Tuning a minibinder against phosphinothricin N-acetyltransferase

The surface that the binder covers on its target, a phosphinothricin N-acetyltransferase from Bacillota, changes character from one end to the other. At one end, arginines lie around a glycine-containing loop and the start of a helix. In the middle, leucine, alanine, methionine and phenylalanine form a nonpolar patch edged by a lysine. At the other end is a loop rich in proline and serine. The binder, a 64-residue minibinder, lays two helices across this surface.

Target sequence: MIRFAHPSDANQLVAIYQPYVEKTAITFDHVSPTVGQFQQRMQHIQAFYPYLVYEEEGRLLAYAYASHLNTRAAYAWSCEVSIYVDQHSRGKGIGRRLYQALERYLTAMGIINCNACIATSKIPSSYLPLASHMFHQKLGYHLVGTFHKAGYKLDQWFDITWMEKALSHHTRGQKPPRSIHEVLKDGKKD

Starting binder sequence: GKEEEIEALEREAARLQDRYTKAAKRYEFAKRKGDKKAQEKFYRKVDAIYREAEAVFKRISAVQ

A model of the two together, with the target as the first chain:
Amino acid sequence: MIRFAHPSDANQLVAIYQPYVEKTAITFDHVSPTVGQFQQRMQHIQAFYPYLVYEEEGRLLAYAYASHLNTRAAYAWSCEVSIYVDQHSRGKGIGRRLYQALERYLTAMGIINCNACIATSKIPSSYLPLASHMFHQKLGYHLVGTFHKAGYKLDQWFDITWMEKALSHHTRGQKPPRSIHEVLKDGKKD
Amino acid sequence: GKEEEIEALEREAARLQDRYTKAAKRYEFAKRKGDKKAQEKFYRKVDAIYREAEAVFKRISAVQ
């Protein structure tokens, strides 16, 4: 079941995130946030953007959210998207379903540009996923470019590769996006 | 149906990820030891797994 995250979910979400922080370069955090720090990050995002969780029988198996690409007003139609799937829950289509749900909400908000930031390397690395580029590509994301040796972690330098997707057409006089809360309010009244 | 076929391919991709991680660790170990023969062997293994993943994702796109 896909639902919106609640601040009380933070304990389980940290448990999903912590192994990625400690054992991979998928995130450039060096130290896993505390539950309280994670809650604050969630609440900041949830002020405007969808934050979704995938739940089975009380267990959270994954989460995905959008956030500001940049806070300056001209970027209002763009966002960054992020997803984390519990390492023991791969191969169930959870990531695909979460991204599809996230993108439907972002579209309803009037967000146009989704941007994904992916850690990459020119040489084989056990700290990085095999198929992150291919996963985003099958969801309709396209390669933008690479910042070389942009991050240092686990005694290695990693590149950052950006991929982008347009959810709709860019038009003149594009209305500013609505918050997720405004979208949900209108959906209930109709 | 399509959803079941996509899910099966996604499971195959997850298995390839596990194989990739194992081969990449062996490559990294060989590199630290200066074992150039093993480095080349595991680099080819990693590359082959990557090509298998490309084929899997191409099939997912074809089903969608």

The binder's first helix runs from target R96 and R97 to the loop around target P124 and S126. Its second helix returns from P124 across target L130, M134 and K138. All structures and binding effects here are computed predictions that only experiments could confirm. Each variant is made from, and compared with, the working design, meaning the best design so far.

The replacement Y27F, on the first helix, scores about level with the starting design. Binder Y27 rests against target P124, and phenylalanine does the same, while binder I60 picks up a distant contact with target K138. Aromatic rings often stack well against proline, and the tyrosine hydroxyl appears to add little here. The working design keeps Y27.

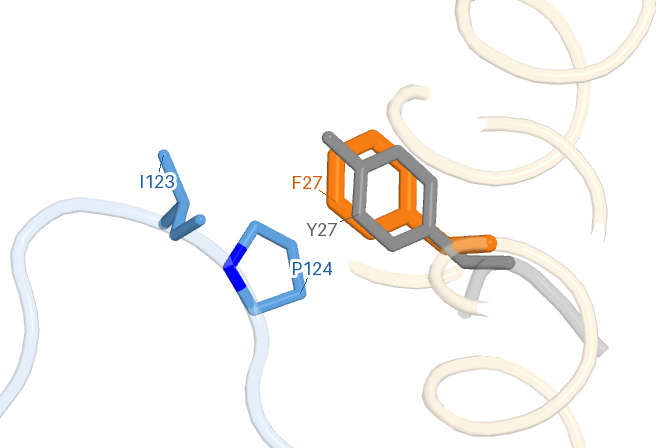
Y27F beside target I123 and P124, with the old side chain in gray, the new one in orange and target residues in blue. These views use one predicted model apiece and draw its polar contacts as dashes; the discussion ignores those that don't recur across predictions.

With Y27L at the same position, predicted affinity decreases sharply. Where tyrosine lay against target P124, the leucine variant cannot be placed on the target with confidence, so its contacts are unknown. Since phenylalanine is tolerated, the likely lesson is that being nonpolar is not enough, and that the proline is better matched by a flat ring than by a shorter, branched side chain.

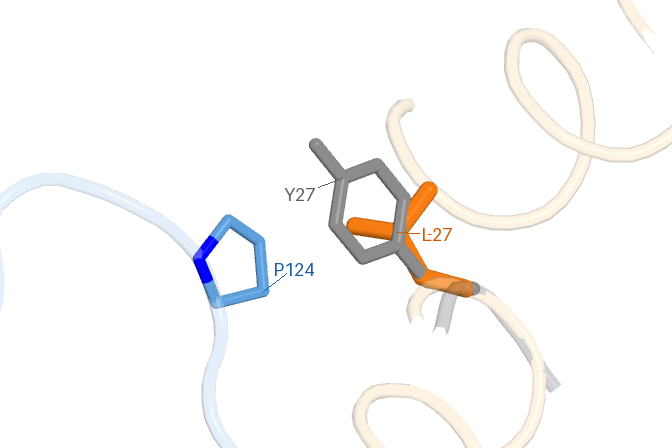
Y27L near target P124, with the variant laid onto the earlier design's pose.

On the second helix, E54S leaves predicted affinity essentially unchanged. Binder E54 leans on target M134, whereas the shorter serine only grazes it. The glutamate has no salt bridge to the target to lose, and its contact with the methionine seems to be of minor importance. E54 stays.

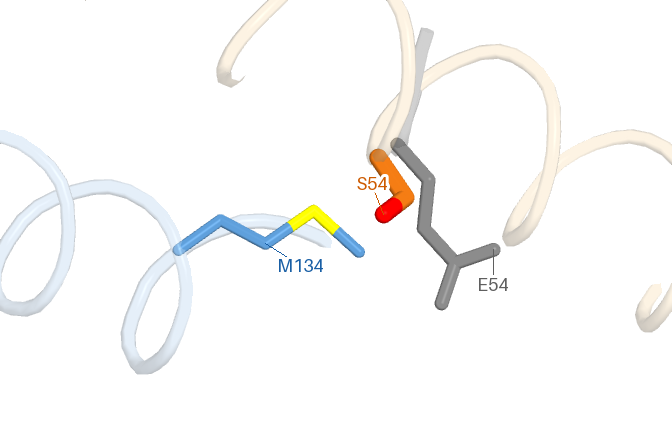
E54S and target M134.

A24H, back on the first helix, is far inferior by the score. Binder A24 sits against target S126, and with histidine in its place no reliable arrangement of the complex emerges. A plausible reading is that helix and loop approach so closely that a methyl group fits but an imidazole ring does not.

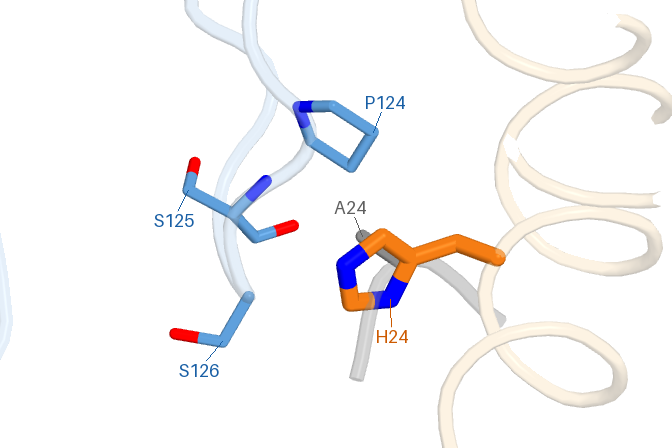
A24H with target P124, S125 and S126.

A24Q also scores far below the working design. The alanine's contact with target S126 again gives way to an uncertain binding geometry. Glutamine is more flexible than histidine and could in principle hydrogen bond to the loop, yet it too is rejected. Both are larger and more polar than alanine, which suggests a tight spot, although size and polarity are not tested separately.

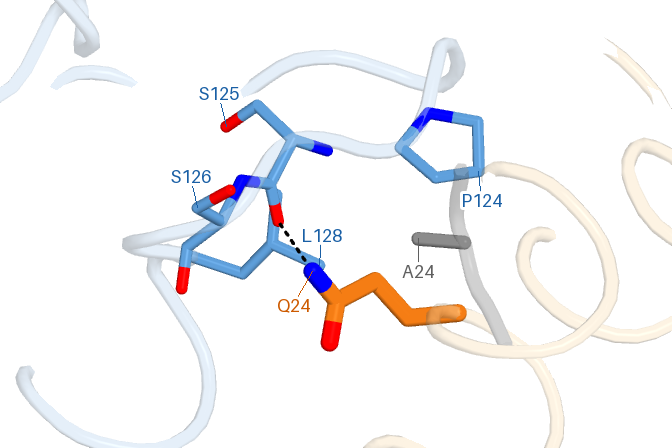
A24Q with target P124, S125, S126 and L128.

The charge reversal E28K is computed to be strongly unfavorable. Binder E28, one helical turn beyond A24, lies against target S126 and hydrogen bonds to both its backbone and its side chain. The lysine variant yields no trustworthy model of the complex. A carboxylate can accept hydrogen bonds from a backbone amide and a serine hydroxyl, whereas lysine's charged amine is a donor, so the replacement probably removes an anchor on this loop.

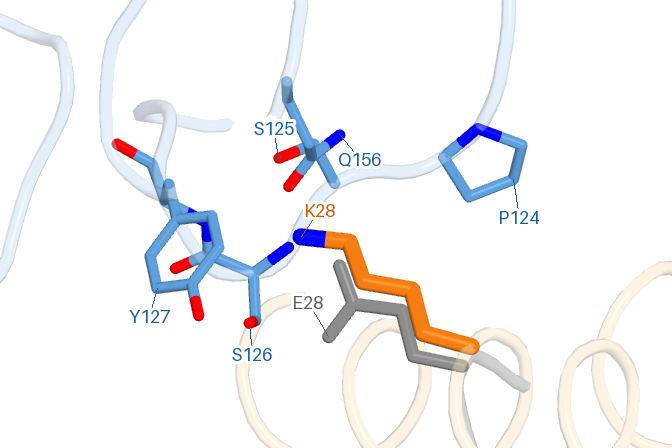
E28K, laid onto the earlier design's pose, with target P124, S125, S126, Y127 and Q156.

Near the start of the first helix, I6L is neutral by the score. Isoleucine and leucine both lie against target R96, whose long side chain offers some nonpolar surface as well as a charge. This contact apparently does not depend on where the binder's side chain branches. The working design retains I6.

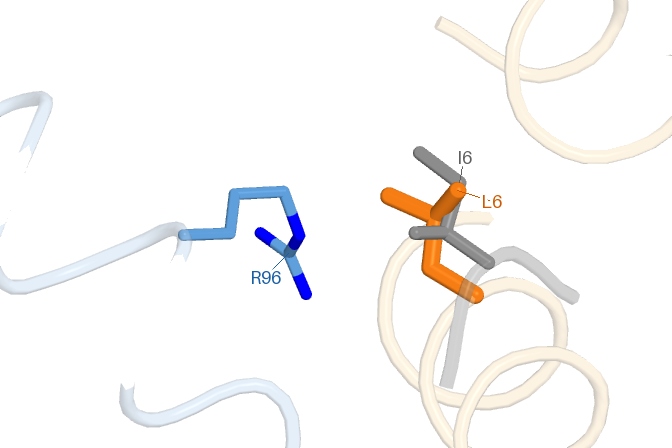
I6L next to target R96.

Y43E, on the second helix, makes no appreciable difference to predicted affinity. Binder Y43 touches target P124, while the glutamate makes no lasting contact with the target. Y27 and Y43 thus meet the same proline, but only the ring at position 43 appears dispensable. Seeing a contact in a model does not tell us how much it matters. With nothing gained, Y43 is kept.

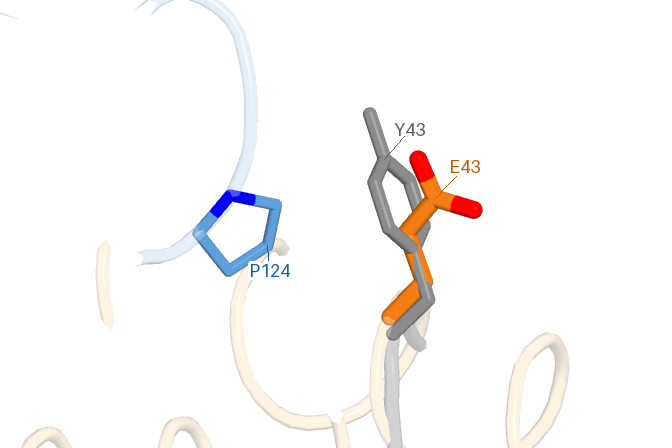
Y43E and target P124.

The predicted effect of Q17I, midway along the first helix, is strongly negative. Binder Q17 lies along target P129 and L130 and hydrogen bonds to the backbone of L130. With isoleucine, the binder's position is too uncertain to read contacts from. Those nonpolar neighbors might seem to invite a hydrophobic residue, but a loop also exposes polar backbone groups. Losing the amide that pairs with them is a likely cause, and isoleucine's bulk close to the helix may contribute.

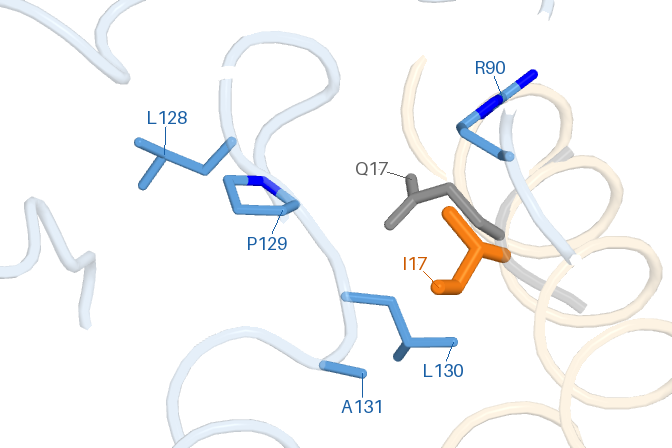
Q17I, laid onto the earlier design's pose, with target R90, L128, P129, L130 and A131.

F57Y, toward the end of the second helix, scores above the working design. Like the phenylalanine, the tyrosine nestles among target A131, M134, F135 and K138. Elsewhere, binder I60 gains a contact with target K138, and binder E10 loses one with target G91. The hydroxyl may suit the border between a nonpolar patch and a lysine, but no new hydrogen bond is seen, and the I60 contact also appeared with the neutral Y27F. The contacts therefore do not clearly explain the gain. Y57 is carried forward into the working design.

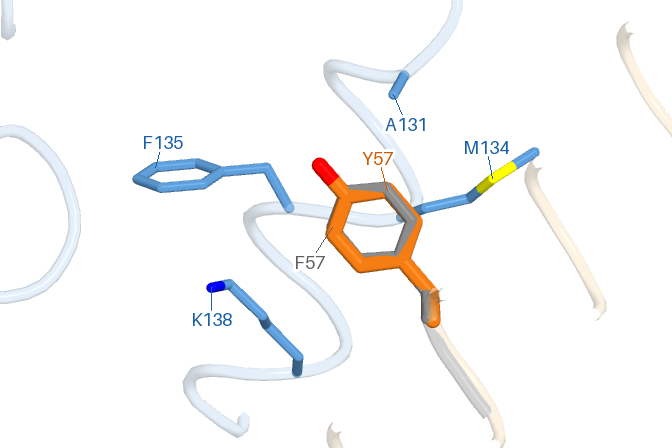
F57Y among target A131, M134, F135 and K138.

When A53E is added, one turn away on the same helix, predicted affinity increases. Binder A53 touches target L130 and M134, whereas the glutamate touches only M134 and forms no salt bridge with the target. Around it, the interface shifts. Binder Y20 and Y50 lose contact with target L130, and binder Q17 moves its backbone hydrogen bond from target L130 to P129 and also reaches A131. The salt bridge from binder D18 to target R90, seen in the starting design, is regained. The benefit may come from this reseating against the loop more than from any direct contact of the glutamate. The working design now carries both E53 and Y57.

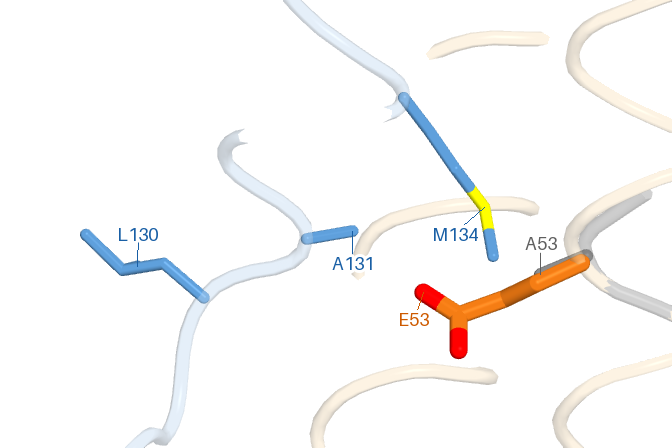
A53E with target L130, A131 and M134.

Against this new working design, Y50I is far inferior by the score. Binder Y50, on the second helix, lies against target M134, while isoleucine contacts L130 instead. Binder Y20 and Y57 gain contacts with target L130 and F135, respectively, but binder Q17 loses both its hydrogen bond to the P129 backbone and its contact with L130. The large ring may be needed to cover the methionine and support the seating that Q17 depends on, and the added nonpolar contacts evidently do not compensate. Y50 remains.

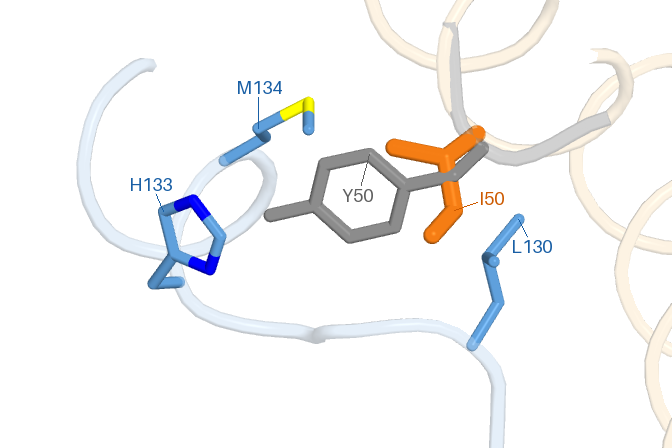
Y50I with target L130, H133 and M134.

G1S, at the binder's amino terminus, scores on a par with the working design. Neither glycine nor serine holds a contact with the target, so a neutral result is unsurprising, and the replacement is not adopted.

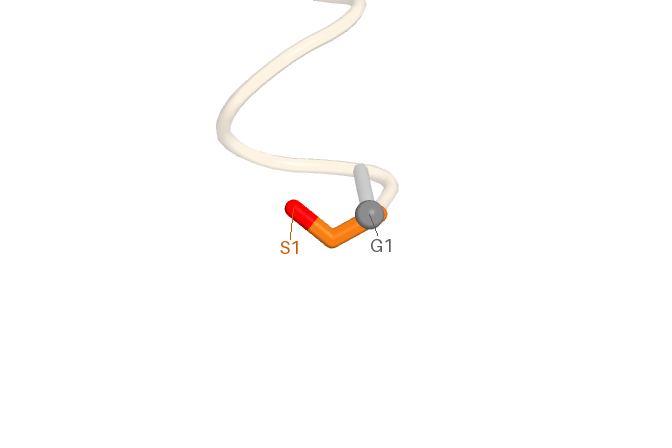
G1S, with no target residue close enough to be drawn.

E28K, now made alongside E53 and Y57, again causes a large decrease in predicted affinity. This time the contacts can be read. Binder E28 sits against target S125 and S126 and hydrogen bonds to the backbone and side chain of S126. Lysine gives all of this up for a hydrogen bond to target Y127, while binder Y20 gains one to the backbone of S125. These appear to be poor substitutes. The same outcome in both backgrounds strengthens the case for glutamate as an anchor, and E28 is retained.

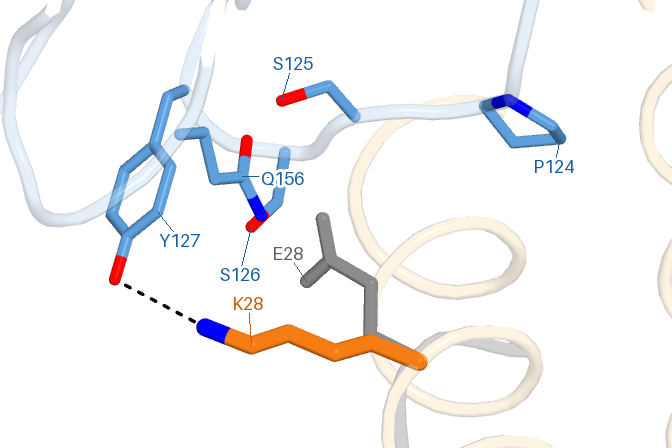
E28K with target P124, S125, S126, Y127 and Q156.

Y27W is computed to be neither favorable nor unfavorable. Tryptophan preserves the tyrosine's contact with target P124 and extends to I123, with no evident benefit from the extra reach. Tyrosine, phenylalanine and tryptophan all score alike here while leucine scores far below them, which points to a need for an aromatic face of no particular size. Y27 stays in place.

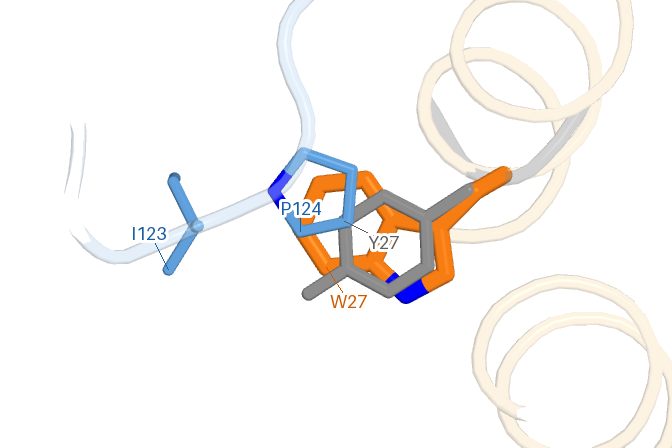
Y27W beside target I123 and P124.

The best design overall combines A53E and F57Y. It scores far above the starting design, and its interface is predicted with confidence.

Final binder sequence: GKEEEIEALEREAARLQDRYTKAAKRYEFAKRKGDKKAQEKFYRKVDAIYREEEAVYKRISAVQ

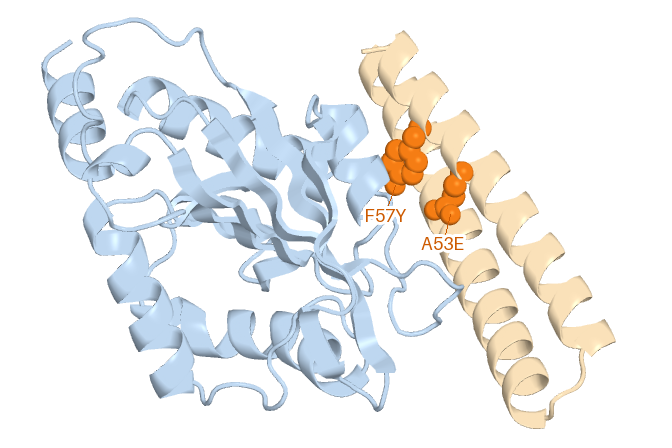
The whole final complex, with the target in pale blue, the binder in pale orange and the side chains changed by A53E and F57Y as orange spheres.

At the target's proline and serine loop, the predictions favor an aromatic ring at binder position 27 against P124, a small alanine at 24, and a glutamate at 28 to accept hydrogen bonds from S126. Further along, they favor glutamine at binder position 17 to pair with the backbone around target P129 and L130. Over target M134, they favor tyrosines at binder positions 50 and 57 with glutamate at 53. Binder E3, E7, E10 and D18 form modelled salt bridges with the basic residues R90, R96, R97 and K138 of the target, although no variant tests their importance.

Binder positions 1, 6, 43 and 54 tolerate the replacements tried, without predicted gain. The changes to avoid, by these predictions, are larger polar residues at 24, lysine at 28, and branched aliphatic side chains in place of the amide at 17 or the rings at 27 and 50.